Point mutations in an antibody Fv against a bacterial YdhG-like protein

Target, a bacterial YdhG-like domain-containing protein: MPESDAAIAGRIHELVAEHAPQLTPKTWYSQPAYANKEGKVILFVESAAKFKTRYCTLGFSEDAALDDGEIWPTSFAVISVTAAVEKKIADLIVRAAG

Starting Fv, numbered sequentially along each chain: VH: QVQLVQSGAEVKKPGSSVKVSCKASGYTFRDTMIEWVRQAPGQGLEWMGIILVILGFADYNQRFKGRVTITADESTSTAYMELSSLRSEDTAVYYCARTLYDSPGGVDLWGQGTLVTVSS VL: DIVMTQTPLSLSVTPGQPASISCRSSQSLLDKGKINMLHWYLQKPGQSPQLLIYEASNRFSGVPDRFSGSGSGTDFTLKISRVEAEDVGVYYCMQDAEVPFTFGQGTKLEIK

A model of the two together, with the target as the first chain:
């Protein structure tokens, strides 16, 4: 089970490569981000330690395909990547990438 | 002790390539990012690119478009920067530098620099 | 690319006197209203750069308290309350908000 911010980012990177290979990795605010063919960032990962939070952030931009009525989540706290968490993240990645 | 040690100075002909190494010791290499910065004689600092070691992912200054390749070898705790199609304007001191992914802050550790001279 | 503009480019200071260096960015370096992605480095003659201030205002470990950083968004300042002979060198601001990461032109500080 990954425990460091870097390990969490690494696991998410693998999940993006597996479930949304059409997204291109890039660096955004010194952190990994993933962009569509138009170059728009769809999702990103922020280190807990670097950004002084209790958790890593898996965040989604306004260009992510997550619209759901009048309210929907765009930011998720990640403290470890268990099998159950991986499944949830993979689903979000597929949906966000459209 | 925590340090970045770079390979020695090189003299190259135009059109050739150079590969500079940067060996890390005293800390957990895979949890960090390594940046490459160069400085031409009497000039300021110019950022070349970064590798996020655990991801194996590199991002580059597009000014160098296709001429620079940054890699890392976790088994030897060593990062590399290769610059191809060398020109006289590439004469510079090349630095590697560490940024911690798991800590706040900028670049907190610099290598000693590697002089690359491209003679016409 | 984010352009970083330093002023002055050269500064001559009597020992014991204050010094101030300005850095302006062409766009905001404030990440999500939280962290300014702006850092200050000193390159002493013949040496590699060394970190002085990270995230606009935080002194790096071992940096004397006569160094301070301030500012947010697009305007940043490095101050030295009392310049000493060992402070001679070139000062650079640097942003790591957006690739390519960029440095200011440098400010050369000399003792007169």
């Amino acid at each position: 089970m990954p425990e460091s911010d870097a390990a969490i980012a690494g696991r998410i990177h693998e999940l993006v490569a597996e479930h949304a290979p059409q997204l291109t990795p890039k660096t955004w605010y010194s952190q990994p981000a993933y962009a569509n063919k138009e170059g728009k960032v769809i999702l990103f990962v922020e280190s807990a330690a670097k950004f002084k939070t209790r958790y890593c952030t898996l965040g989604f931009s306004e260009d992510a395909a997550l619209d759901d009525g009048e309210i929907w989540p765009t930011s998720f706290a990640v403290i470890s990547v268990t099998a159950a968490v991986e499944k949830k993240i993979a689903d979000l990645i597929v949906r966000a990438a459209g | 002790q925590v340090q970045l040690v770079q390979s020695g100075a090189e003299v190259k002909k135009p059109g050739s390539s150079v590969k500079v190494s940067c060996k890390a010791s005293g800390y957990t290499f895979r949890d960090t990012m390594i940046e490459w910065v160069r400085q031409a004689p009497g000039q300021g600092l110019e950022w070349m690119g970064i590798i996020l070691v655990i991801l194996g992912f590199a991002d580059y200054n597009q000014r160098f478009k296709g001429r620079v390749t940054i890699t890392a070898d976790e088994s030897t705790s060593t990062a590399y920067m290769e610059l191809s199609s060398l020109r006289s304007e590439d004469t510079a001191v090349y630095y590697c530098a560490r940024t911690l992914y798991d800590s706040p802050g900028g670049v907190d550790l610099w290598g000693q620099g590697t002089l690359v001279t491209v003679s016409s | 690319d984010i352009v970083m503009t330093q002023t002055p480019l050269s500064l001559s200071v009597t020992p014991g006197q204050p010094a101030s260096i300005s850095c302006r960015s062409s766009q905001s370096l404030l990440d999500k209203g939280k962290i300014n992605m702006l850092h200050w480095y000193l390159q002493k003659p013949g040496q590699s750069p060394q970190l002085l201030i990270y995230e606009a205002s935080n002194r790096f470990s071992g940096v004397p308290d006569r160094f301070s950083g301030s500012g947010s968004g697009t305007d940043f300042t490095l101050k030295i309350s009392r310049v000493e002979a060992e402070d001679v060198g070139v000062y650079y601001c640097m942003q790591d908000a957006e690739v390519p990461f960029t440095f200011g032109q440098g400010t050369k500080l000399e003792i007169k």

Every structure and outcome described here comes from computational prediction, and none was measured.

Mutant 1. Heavy-chain Phe57→His ranked far better than the starting design and became the reference. In CDR-H2, the phenylalanine had rested against target Pro25 and Lys26, whereas histidine kept only Pro25. Elsewhere, light-chain Asp31 gained a salt bridge to target Lys50 and light-chain Lys32 reached target Phe51, while the losses included a hydrogen bond from heavy-chain Tyr101 to target Gln31. The smaller, more polar ring may have suited this strand better and let the whole Fv settle differently.

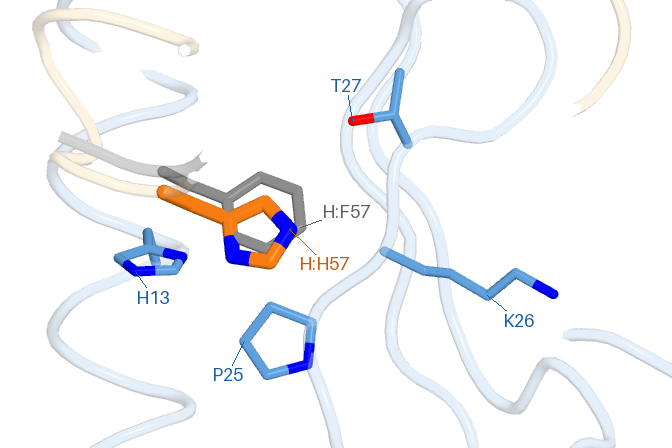
Heavy-chain Phe57→His beside target His13, Pro25, Lys26 and Thr27, with the old side chain in gray, the new one in orange and target residues in blue. Throughout, dashed lines are the polar contacts of just the one model drawn; a bond that most other predictions lack is treated as absent in the text.

Mutant 2. Light-chain Phe101→Tyr ranked worse than the reference and was dropped. This CDR-L3 phenylalanine only grazed target Thr27 and Ser30, and tyrosine added a hydrogen bond to that serine. The contacts alone did not explain the decline, though a hydroxyl must shed water to enter an interface, and the new bond may not have repaid that cost.

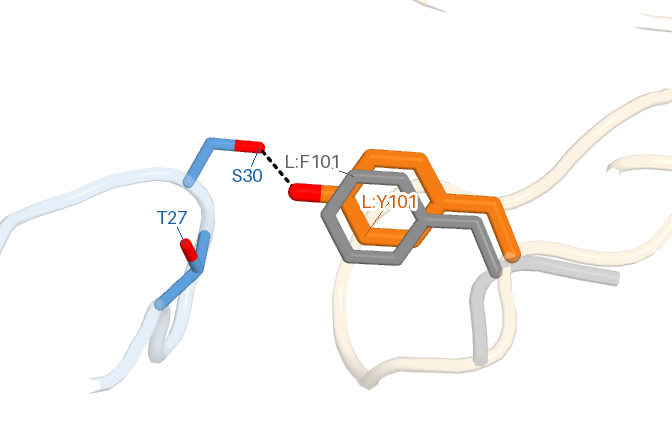
Light-chain Phe101→Tyr with target Thr27 and Ser30.

Mutant 3. With heavy-chain Tyr101→Phe, the design ranked better, and the mutation was carried forward. The CDR-H3 tyrosine had lain against target Asp5, Ala6, Ala9, Gln31, Pro32 and Ser47, and phenylalanine retained all but Gln31 and Ser47. Since the hydrogen bond to target Gln31 had already disappeared in mutant 1, the hydroxyl probably had little left to offer. A plain ring would be a natural match for the nonpolar alanines and proline.

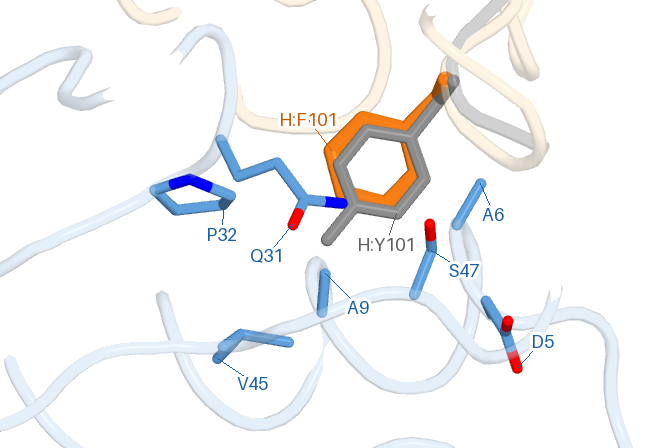
Heavy-chain Tyr101→Phe among target Asp5, Ala6, Ala9, Gln31, Pro32 and Ser47.

Mutant 4. Heavy-chain His57→Trp ranked far worse, so histidine stayed. Tryptophan kept the contact with target Pro25 and extended to Lys26, as the original phenylalanine had. Gains from mutant 1 were also undone: light-chain Asp31 lost its salt bridge to target Lys50, and light-chain Lys32 left target Phe51. Taken together, the rings tried here suggested that extra bulk shifts the Fv at the light chain's expense.

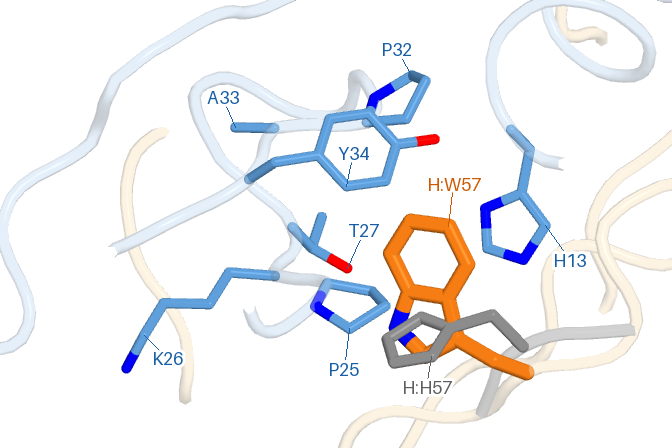
Heavy-chain His57→Trp near target Pro25, Lys26 and Thr27.

Mutant 5. Light-chain Asp96→Val also ranked far worse and was discarded. The aspartate, in CDR-L3, had hydrogen-bonded to target Ser30 through both its backbone and its side chain. Valine made none of those bonds and leaned on target Tyr29 instead, and the salt bridge between light-chain Asp31 and target Lys50 vanished too. Valine's side chain cannot accept a hydrogen bond, and its branching may also have moved the backbone out of position.

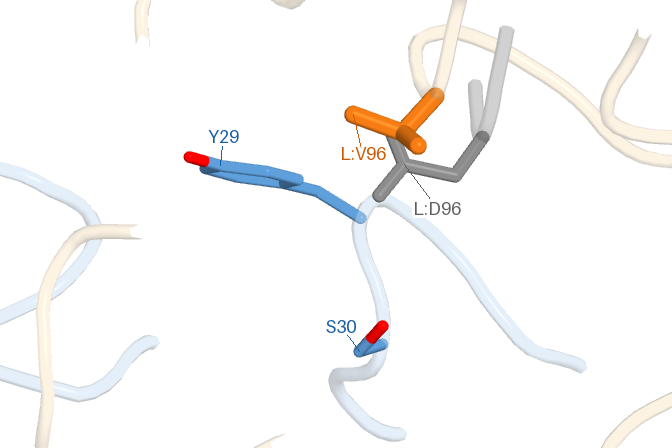
Light-chain Asp96→Val next to target Tyr29 and Ser30.

Mutant 6. The heavy-chain Asp59→Val mutant ranked far worse, leaving the reference unchanged. From CDR-H2, the aspartate had formed hydrogen bonds to both the backbone and the side chain of target Thr27. The mutant could not be placed reliably on the target, so its contacts are unknown. Loss of a polar anchor on that strand is the likely explanation.

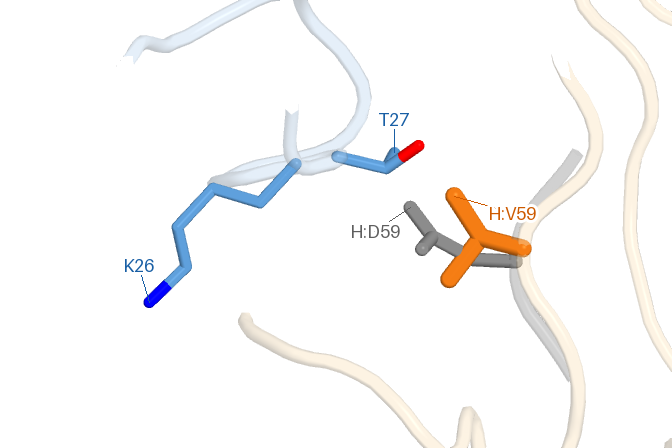
Heavy-chain Asp59→Val, laid onto the earlier design's pose, with target Lys26 and Thr27.

Mutant 7. Heavy-chain Phe101→Leu ranked about level with the reference, and phenylalanine was retained. Leucine still touched target Ala6 and Pro32, gave up Asp5 and Ala9, and made a hydrogen bond from its backbone to target Gln31. Alongside mutant 3, this suggested that the site favors a sizeable nonpolar side chain without requiring an aromatic one.

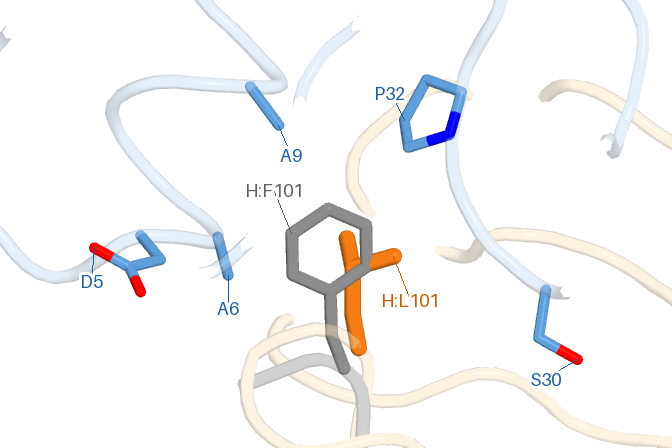
Heavy-chain Phe101→Leu with target Asp5, Ala6, Ala9 and Pro32.

Mutant 8. Heavy-chain Leu52→Trp ranked better and gave the new reference. Leucine at this CDR-H2 position had contacted target Thr27 and Pro32. Tryptophan spread across target Ser30, Gln31 and Pro32 and hydrogen-bonded to Thr27. Heavy-chain Phe101 also reached target Val45 and light-chain Val99 met target Thr27, although heavy-chain Leu55 lost target Ala9. The indole probably helped by combining a broad flat face with a hydrogen-bond donor, which suits a partly polar surface.

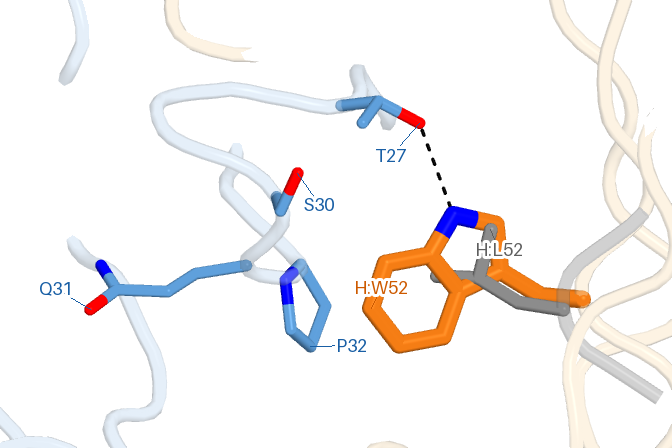
Heavy-chain Leu52→Trp alongside target Thr27, Ser30, Gln31 and Pro32.

Mutant 9. After heavy-chain Leu55→Ile, the design ranked worse, so leucine was kept. This CDR-H2 residue had spanned target His13, on a helix, and Pro32, on a strand, but isoleucine reached only the histidine. Heavy-chain Trp52 also traded target Ser30 and Gln31 for Lys26. Because the isomers match in size and are similarly hydrophobic, shape was the likely cause: isoleucine branches closer to the backbone.

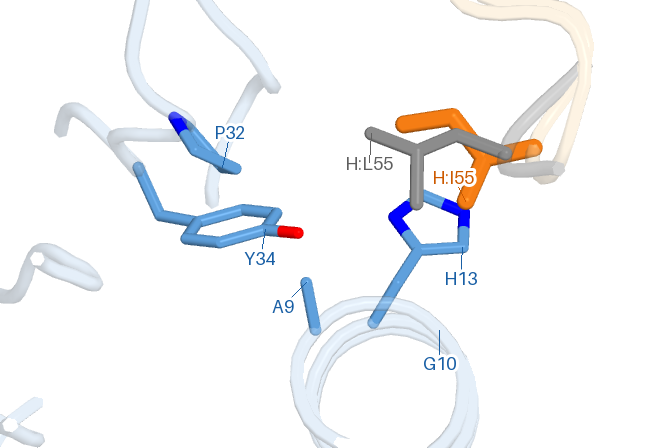
Heavy-chain Leu55→Ile near target Ala9, His13 and Pro32.

Mutant 10. Heavy-chain Ser103→Arg left the ranking essentially unchanged and was not adopted. Serine at this CDR-H3 position only brushed target Ala49, and arginine did no more. The position appeared to lie at the rim of the interface, where extra length and positive charge found no partner.

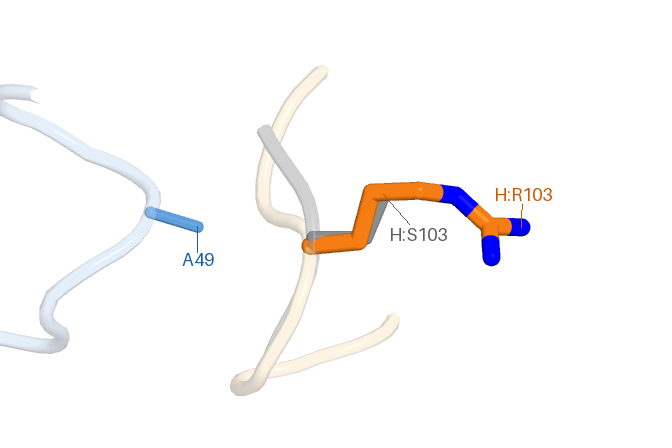
Heavy-chain Ser103→Arg and target Ala49.

Mutant 11. Light-chain Ile35→Asp ranked far worse than the reference and was set aside. The CDR-L1 isoleucine had sat against target Lys50 and Phe51, while aspartate hardly reached the phenylalanine. It formed no salt bridge with the lysine, and the existing one from light-chain Asp31 was lost. This part of the target seemed to need nonpolar cover for its aromatic ring and the lysine's hydrocarbon stem, which a short carboxylate cannot supply.

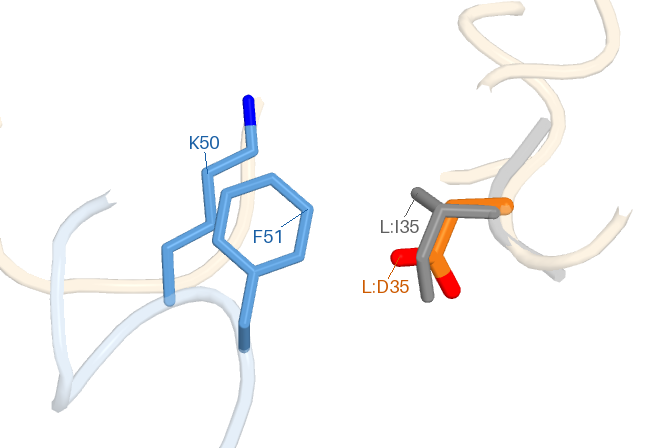
Light-chain Ile35→Asp beside target Lys50 and Phe51.

Mutant 12. With heavy-chain Trp52→Thr, the ranking was far worse, and tryptophan remained. Threonine kept only a faint contact with target Thr27, losing the hydrogen bond there and the coverage of Ser30, Gln31 and Pro32. Heavy-chain Phe101 also lost its contact with target Val45 and its backbone hydrogen bond to target Ser47. As with leucine, the smaller residue probably could not fill the space that tryptophan occupied.

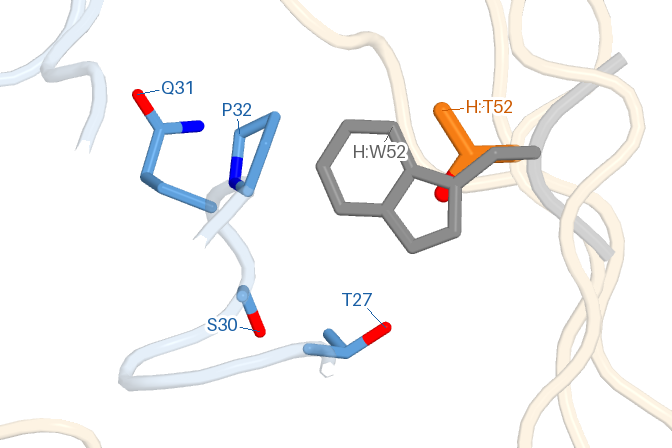
Heavy-chain Trp52→Thr with target Thr27, Ser30, Gln31 and Pro32.

Mutant 13. Light-chain Asp31→Met ranked far worse and was not kept. In CDR-L1, the aspartate had touched target Tyr29 and formed the salt bridge with Lys50. Methionine lay against target Tyr29 and Phe51, while light-chain Lys32 and Lys34 both lost contact with that phenylalanine. Light-chain Glu55 picked up a salt bridge to target Lys50, but this apparently could not replace the original pairing and the loop contacts around it.

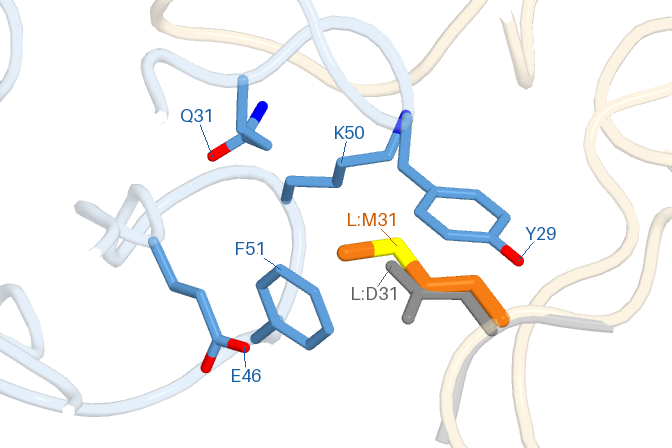
Light-chain Asp31→Met among target Tyr29, Glu46, Lys50 and Phe51.

Mutant 14. The light-chain Ala97→Arg mutant ranked far worse, and the reference stood. Arginine preserved this CDR-L3 alanine's contact and backbone-to-backbone hydrogen bond with target Tyr29, and even added a side-chain hydrogen bond to it. However, neighboring light-chain Asp96 lost its backbone-to-backbone bond with target Ser30, and light-chain Lys32 and heavy-chain Phe101 lost target Phe51 and Val45, respectively. Accommodating the long, charged side chain probably disturbed more than the new bond was worth.

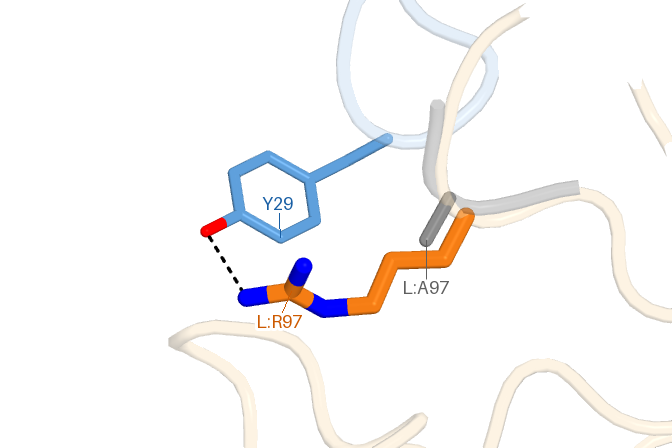
Light-chain Ala97→Arg next to target Tyr29.

Mutant 15. Heavy-chain Asp31→Ile ranked about the same as the reference, which kept its aspartate. Both side chains touched target Ala6 from CDR-H1. That a charged and a nonpolar residue served about equally suggested that this contact depends little on side-chain chemistry.

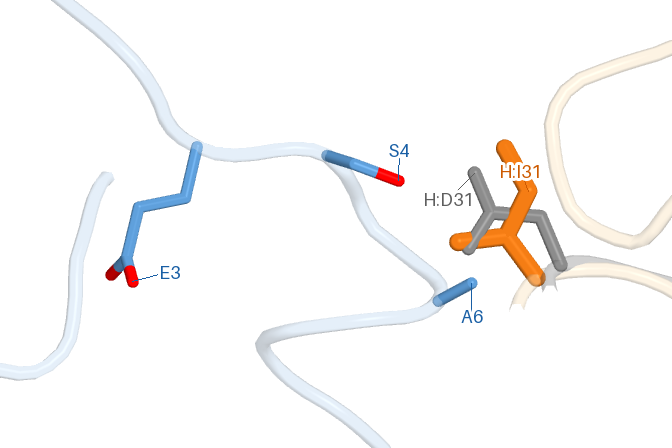
Heavy-chain Asp31→Ile near target Glu3, Ser4 and Ala6.

The best design overall was mutant 8, carrying heavy-chain Leu52→Trp/Phe57→His/Tyr101→Phe with an unchanged light chain. It ranked far better than the start, and its interface was predicted with confidence.

Final sequence: VH: QVQLVQSGAEVKKPGSSVKVSCKASGYTFRDTMIEWVRQAPGQGLEWMGIIWVILGHADYNQRFKGRVTITADESTSTAYMELSSLRSEDTAVYYCARTLFDSPGGVDLWGQGTLVTVSS VL: DIVMTQTPLSLSVTPGQPASISCRSSQSLLDKGKINMLHWYLQKPGQSPQLLIYEASNRFSGVPDRFSGSGSGTDFTLKISRVEAEDVGVYYCMQDAEVPFTFGQGTKLEIK

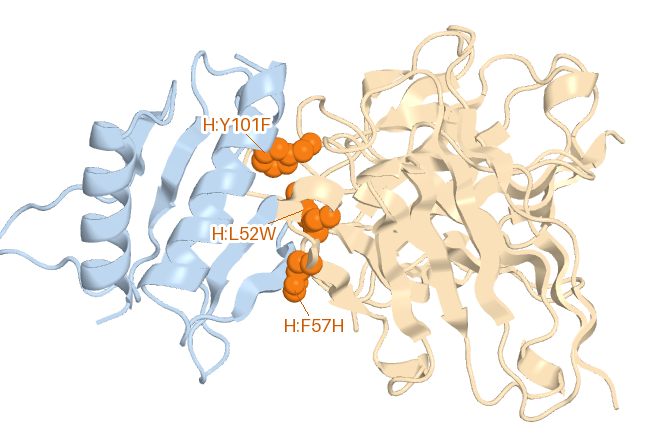
The final complex, with the target in pale blue, the Fv in pale orange and the side chains that differ from the start as orange spheres.

On the heavy chain, the predictions favored well-fitted hydrophobic side chains around target Pro32: tryptophan at 52, leucine at 55, and phenylalanine or leucine at 101. Along the target strand from Pro25 to Thr27, they favored compact polar residues, heavy-chain His57 and Asp59. On the light chain, they preferred acidic Asp31 paired with target Lys50, nonpolar Ile35 against target Phe51, Asp96 hydrogen-bonded to target Ser30, and small Ala97 beside target Tyr29.

Heavy-chain positions 31 and 103 tolerated the mutations tried. The predictions argued against larger rings at heavy-chain 57, a small residue at heavy-chain 52, tyrosine at position 101 of either chain, aspartate at light-chain 35, and hydrophobic replacements for the anchoring aspartates. An added hydrogen bond was not enough by itself, so a new contact is best judged together with what the rest of the modelled interface gives up for it.